# A minibinder against a bacterial nucleoside 2-deoxyribosyltransferase

A phenylalanine on a β-strand marks this site on a bacterial nucleoside 2-deoxyribosyltransferase, with further aromatic side chains on a nearby helix. All structures and binding changes described here come from computation, not laboratory measurement.

Target sequence: MNKETMKTIYLSGPIMDEHDGIAREWREQAKKLLGKKFRLLDPMRRAFRDREVDSANEIVEFDLQDVRDADIIIVNYSKPSIGTSMEIFYAAHDLGKFVVGFSPFSFKDCSPWMVKYCTKILPDLESACNYIDVHFG

Starting binder: MNYEEVLELLNKYDTLEELKEQVKDFSKEELESVVEILREILFKSPDVAEFKAAPEFYMYVKKLAKER

In silico complex, binder last:
Amino acid sequence: MNKETMKTIYLSGPIMDEHDGIAREWREQAKKLLGKKFRLLDPMRRAFRDREVDSANEIVEFDLQDVRDADIIIVNYSKPSIGTSMEIFYAAHDLGKFVVGFSPFSFKDCSPWMVKYCTKILPDLESACNYIDVHFG
Amino acid sequence: MNYEEVLELLNKYDTLEELKEQVKDFSKEELESVVEILREILFKSPDVAEFKAAPEFYMYVKKLAKER
Repeated sequence: MNKETMKTIYLSGPIMDEHDGIAREWREQAKKLLGKKFRLLDPMRRAFRDREVDSANEIVEFDLQDVRDADIIIVNYSKPSIGTSMEIFYAAHDLGKFVVGFSPFSFKDCSPWMVKYCTKILPDLESACNYIDVHFG
Repeated sequence: MNYEEVLELLNKYDTLEELKEQVKDFSKEELESVVEILREILFKSPDVAEFKAAPEFYMYVKKLAKER
């Protein structure tokens, strides 16, 4: 039977400190892998159509609202990012969200912050999406 | 409950509803202990398909502990 209400997933990862194509590609792949069963919140959907979104404050507030609206956070931690790290902290520490990180590093080589605040760390996007599909789909 | 007991619970019961029954009368402190153990189990589990109900059970027990 229908197990439950559709879960919402926020796609956290580097944007400002990353090549635009790289930042978009994994998010598009996540939508492809999970979009039939899950609502995905992609922060790049606000891709600066309004060039006069005047303050970092509004960008940050929109992103943090997405974190609040999500049930699950996918975190691309293949490289460190200040924004991503703050979103992980907010999601896990303040909100108790289910945080699935992916990183090419083994968990012994991951930042203590990732180890503490990710509920699960997996080696790549495909394994993170499969984990979510198996356990929440 | 200790670590091995929680593992046995996850091995014995495959559904969220069965797992919920096992903790329904737990105190806040007992639930918090289960939450910490579940977090460790989820983090360390090597097999994606292992303990299919455990992620949702973890979120349930966390919420229940908060409410109690």

The 68-residue binder meets the target through helix 3, helix 4 and the loop between them. Each mutant is made from, and compared with, the best design so far, called the template. Changed residues always belong to the binder.

## Helices 3 and 4 around the target's Phe98

What serine in place of Pro55 produces is weaker predicted binding. In helix 4, the proline rests against the target's Phe98, His135 and Phe136, whereas the mutant cannot be placed with confidence. A small polar side chain is probably a poor substitute for the ring in this aromatic cluster.

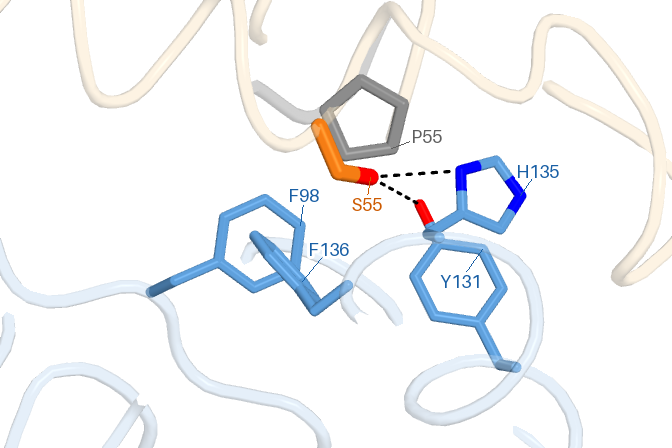
Serine in place of Pro55 near target Phe98, His135 and Phe136, with the old side chain gray, the new one orange and target residues blue. Each close-up shows one of several predicted models, with close polar atoms joined by dashes; some don't hold up in repeat predictions, and the text doesn't count them.

Engineered into the template, isoleucine in place of Leu42 tightens predicted binding. Both side chains lie against the target's Phe98 from helix 3, and both residues make a backbone hydrogen bond to its Lys120. Binder Pro55 gains contact with target Tyr131, so the different branching may seat the binder better. This mutant becomes the template.

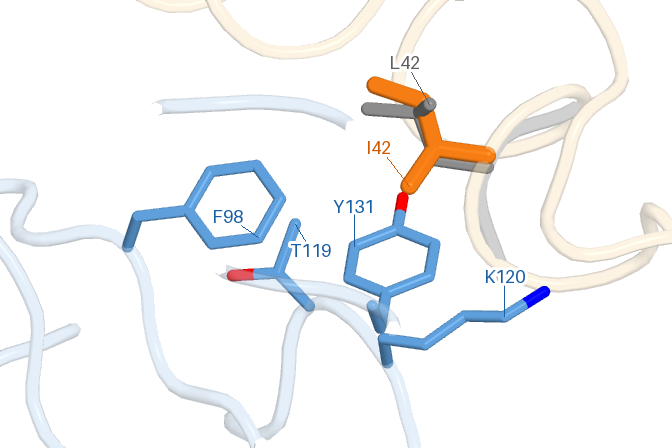
Isoleucine in place of Leu42, with target Phe98, Thr119, Lys120 and Tyr131.

With threonine in place of Ser33, alanine in place of Lys44 and aspartate in place of Glu56, modeled binding drops. Positions 33 and 44 make little or no target contact either way. Glu56 leans on the target's Phe136, which the shorter aspartate only grazes, making lost reach a plausible but unproven cause.

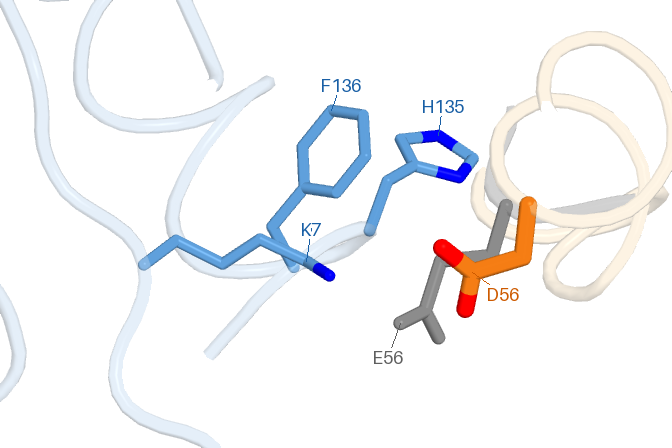
Aspartate in place of Glu56, with target Lys7, His135 and Phe136.

A binder with alanine in place of Ile42, methionine in place of Phe43 and tyrosine in place of Met59 is predicted to bind far more weakly. No reliable pose emerges. The original residues cover the target's Phe98, Val115, Ile121 and Lys97, so the changes may together disrupt much of the nonpolar packing.

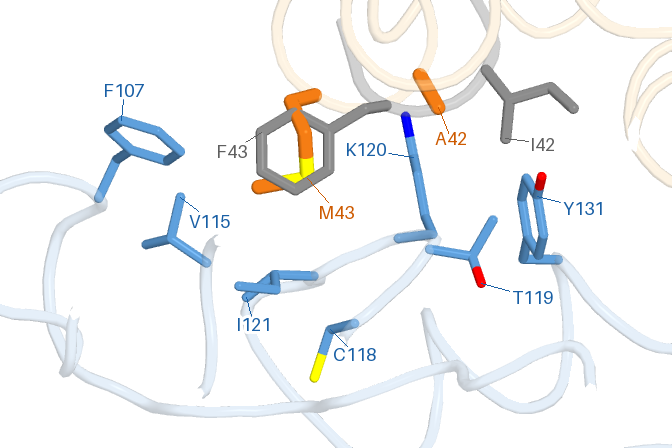
Methionine in place of Phe43 and alanine in place of Ile42, with target Val115, Lys120 and Ile121.

## The target's Lys120 and the Asp94 to Phe98 stretch

Per the model, glutamate in place of Phe51, tryptophan in place of Tyr58 and arginine in place of Lys66 together enhance recognition of the target. In the loop, Phe51 hardly reaches the target's His135, whereas glutamate forms a salt bridge with its Lys120 and both hydrogen-bonds to and packs against its Tyr131. In helix 4, the larger tryptophan keeps tyrosine's contacts with target Phe98 and Thr119 and adds Gly96 and Lys97. Arginine turns a glancing contact with target Asp94 into a hydrogen bond to its backbone and lies against Leu95. A few contacts lapse elsewhere. Any of the three changes could contribute, and all pass into the template.

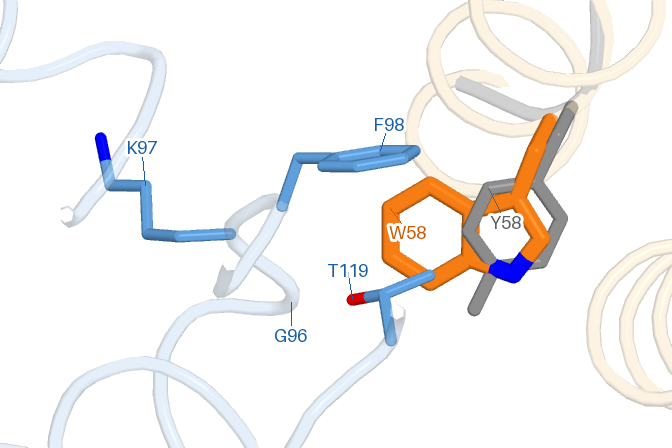
Tryptophan in place of Tyr58, with target Gly96, Lys97, Phe98 and Thr119.

The modeled complex suggests that valine in place of Ile42, with isoleucine in place of Arg66, loosens binding. Valine, one carbon shorter, keeps the backbone bond to the target's Lys120 but no longer packs against it. Isoleucine has no side-chain donor to replace arginine's bond to target Asp94. Either loss could matter.

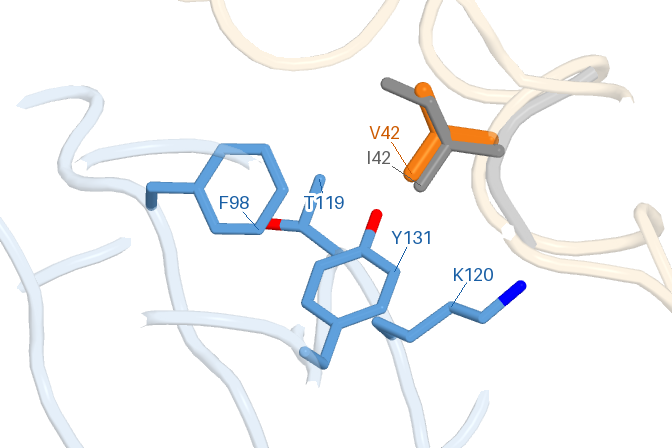
Valine in place of Ile42, with target Phe98, Thr119 and Lys120.

What proline in place of Phe43 and isoleucine in place of Arg66 produce is far weaker predicted binding. The phenyl ring's packing against the target's Phe107, Val115 and Ile121 disappears, and position 66 disengages. Binder Arg39 also loses its bonds to the backbone of target Val115 and Cys118, perhaps because proline distorts helix 3.

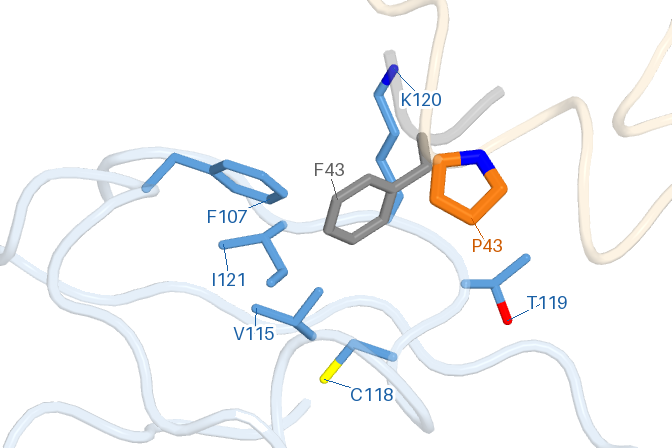
Proline in place of Phe43, with target Phe107, Val115 and Ile121.

Engineered into the template, tyrosine in place of Arg39, proline in place of Ile42 and serine in place of Glu51 greatly loosen predicted binding. The pose becomes uncertain. Serine cannot supply the salt bridge to the target's Lys120, proline lacks a backbone NH and may bend the helix, and tyrosine may not reproduce arginine's hydrogen bonds.

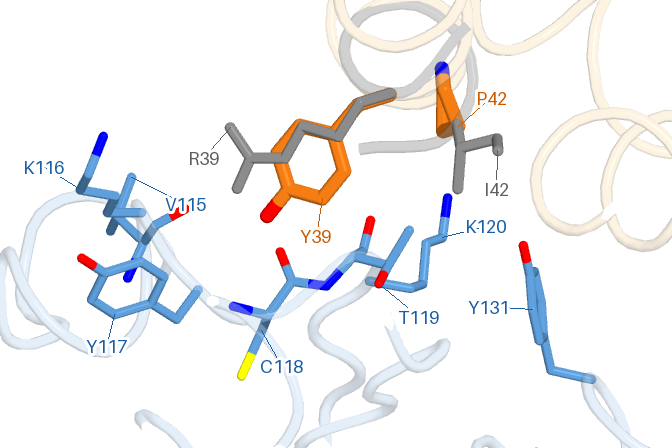
Tyrosine in place of Arg39 and proline in place of Ile42, laid onto the template's pose beside target Val115 to Lys120.

## The binder loop and the end of helix 3

With valine in place of Arg39, alanine in place of Val48 and aspartate in place of Glu51, modeled binding drops sharply. Aspartate retains glutamate's contacts, but valine cannot hydrogen-bond to the backbone of target Val115 and Cys118 as arginine does. Alanine gives up packing on target Val134 and His135. These losses seem the likelier causes.

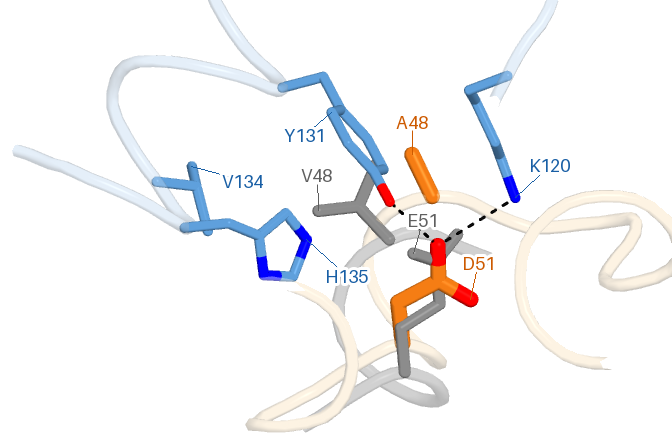
Aspartate in place of Glu51 and alanine in place of Val48, with target Lys120, Tyr131, Val134 and His135.

A binder with glutamate in place of Lys44 and isoleucine in place of Val48 is predicted to bind more strongly than the template. Position 44 has no steady target contact before or after. Isoleucine keeps the packing on target Tyr131 and Val134 and the backbone bond to His135, though it no longer packs on that histidine. The contacts do not explain the gain. Both changes are carried forward.

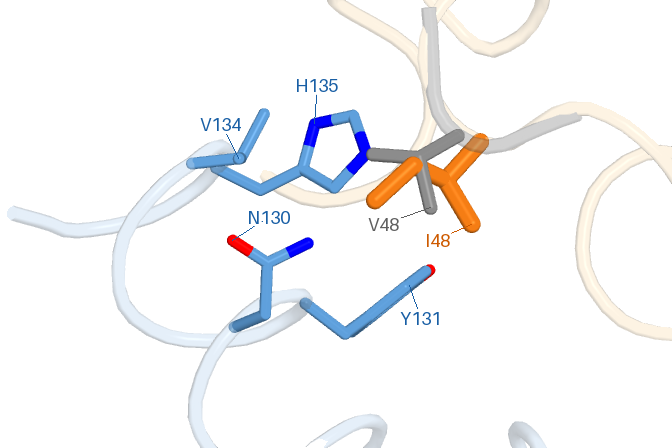
Isoleucine in place of Val48, with target Tyr131, Val134 and His135.

Per the model, glutamine in place of Phe43, asparagine in place of Ile48 and aspartate in place of Glu51 severely impair recognition. Glutamine finds hydrogen bonds to the target backbone but abandons packing on its Val115 and Ile121, and asparagine loses steady contact. Binder Glu50 takes over the salt bridge to target Lys120 from position 51, suggesting a shifted loop. The new polar contacts apparently cannot repay the lost hydrophobic ones.

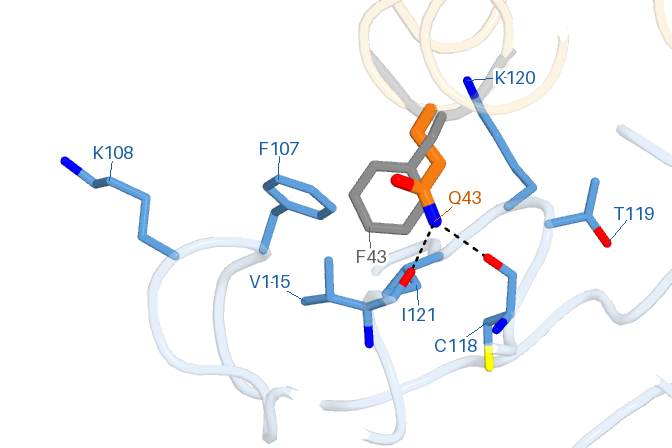
Glutamine in place of Phe43, with target Phe107, Val115, Cys118 and Ile121.

The modeled complex suggests that glutamate in place of Arg39, with aspartate in place of Glu56, loosens binding greatly. No confident placement is found. A carboxylate cannot donate hydrogen bonds to the backbone carbonyls of target Val115 and Cys118 and may be repelled by them, although shortening position 56 could also contribute.

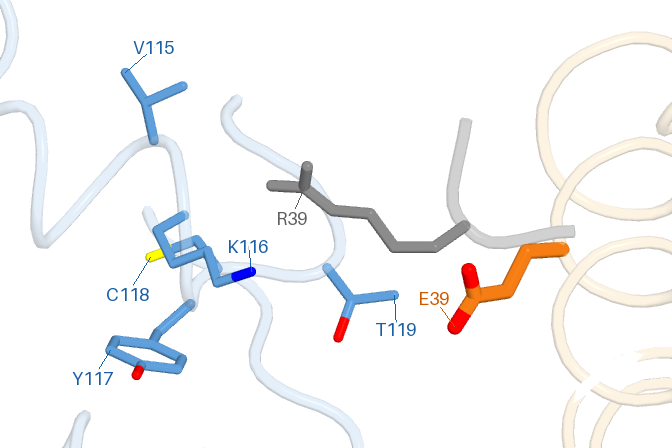
Glutamate in place of Arg39, with target Val115 to Thr119.

What threonine in place of Phe43, leucine in place of Lys52 and asparagine in place of Glu56 produce is far weaker predicted binding. The original residues engage the target's Val115 and Ile121, His135, and Phe136, respectively, while the mutant has no dependable pose. Threonine may be too small to stand in for the ring, but its effect is not isolated.

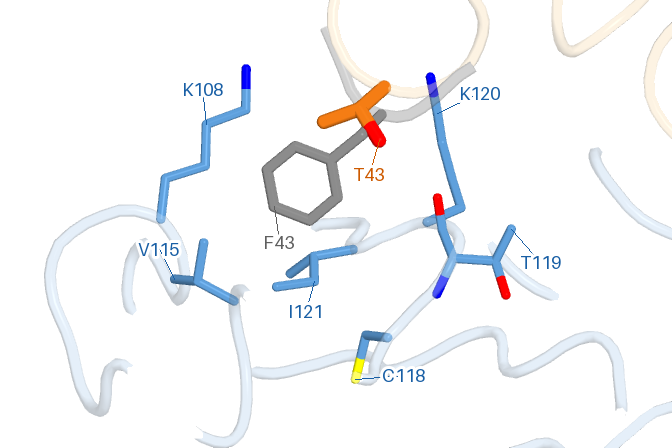
Threonine in place of Phe43, laid onto the template's pose near target Val115 and Ile121.

## The target's Val115 to Ile121 stretch and flanking contacts

Engineered into the template, histidine in place of Arg39 roughly preserves predicted binding. It keeps the hydrogen bond to the backbone of target Cys118, loses that to Val115, and packs against Lys116 and Thr119. A different donor with added packing thus appears sufficient. The template retains arginine.

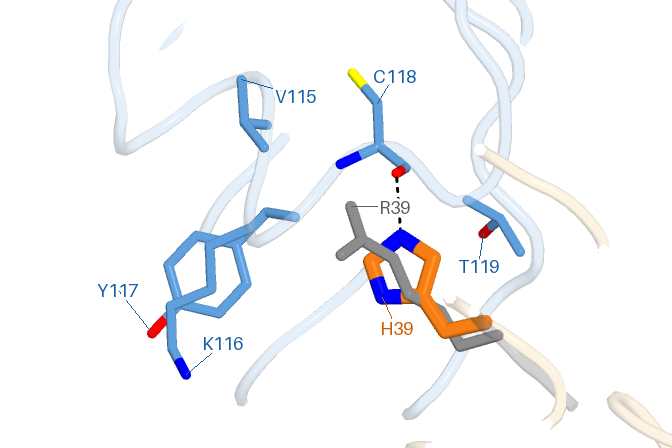
Histidine in place of Arg39, with target Val115, Lys116, Cys118 and Thr119.

With valine in place of Ile48 and glycine in place of Lys62, modeled binding drops. Valine regains packing on the target's His135, but glycine loses lysine's contact with its Gly96 and may destabilize helix 4. Binder Ile42 also stops packing on target Lys120. The two effects cannot be separated.

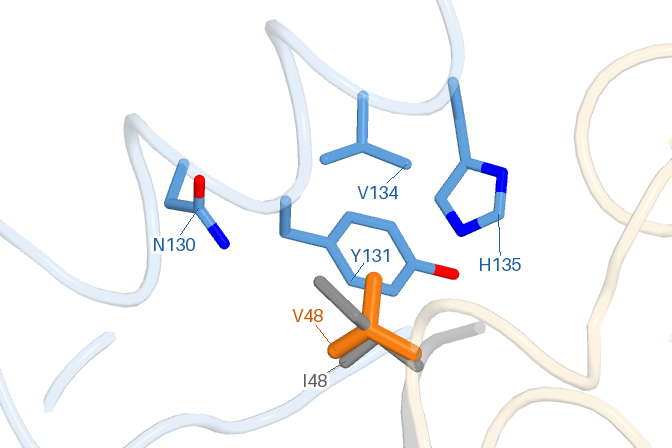
Valine in place of Ile48, with target Tyr131, Val134 and His135.

A binder with tyrosine in place of Phe43 and tryptophan in place of Ser45 is predicted to bind far more weakly. Tyrosine meets the target's Phe107 instead of its Val115 and Ile121. Position 45 keeps its backbone bond to target Lys120, but the loop loses its bond from Ile48 to target His135, along with Glu51's salt bridge and hydrogen bond. The added hydroxyl, the bulky indole or both may displace the binder.

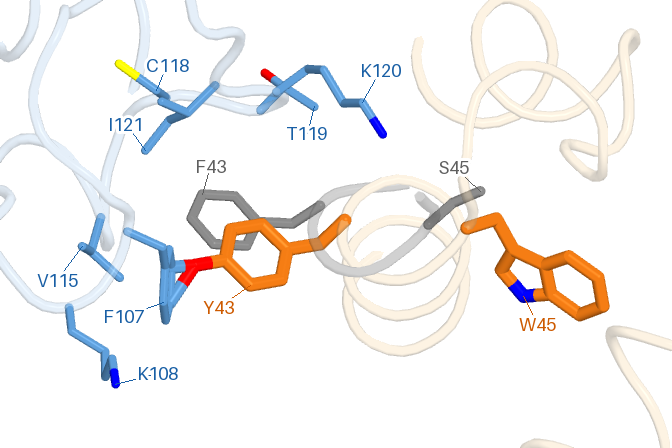
Tyrosine in place of Phe43 and tryptophan in place of Ser45, with target Phe107, Val115, Lys120 and Ile121.

## What the target asks of a binder

The best design carries Ile42, Glu44, Ile48, Glu51, Trp58 and Arg66. It has a confidently modeled interface and far better predicted binding than the starting binder.

Final binder: MNYEEVLELLNKYDTLEELKEQVKDFSKEELESVVEILREIIFESPDIAEEKAAPEFWMYVKKLARER

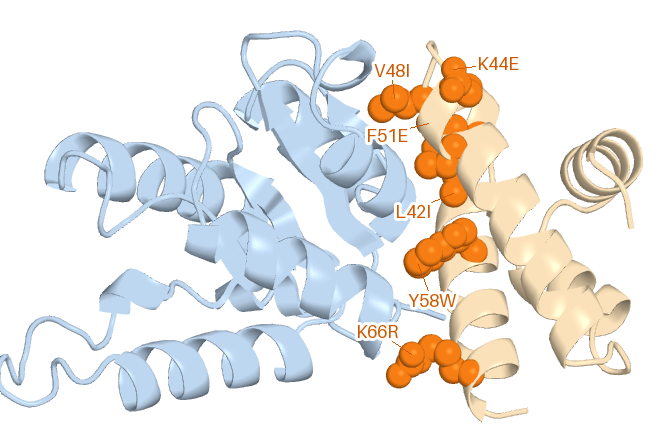
The final complex, with the target pale blue, the binder pale orange and side chains that differ from the start as orange spheres.

The predictions favor a hydrophobic center: binder Ile42, Pro55, Trp58 and Met59 around the target's Phe98, Phe43 against its Val115 and Ile121, and Ile48 against its Tyr131 and Val134. Around this, they favor glutamate at 51 for target Lys120 and Tyr131, a donor such as arginine or histidine at 39 for the Cys118 backbone, and arginine at 66 for the Asp94 backbone. Long side chains at 56 and 62 maintain contact with target Phe136 and Gly96.

The predictions disfavor serine at 55, proline within helix 3, an acid at 39, and small or polar residues at the hydrophobic positions. Every mutant lacking Phe43 fares far worse. Only the changes to Ser55, Ile42 and His39 are tested alone, so the other preferences are inferred from combinations.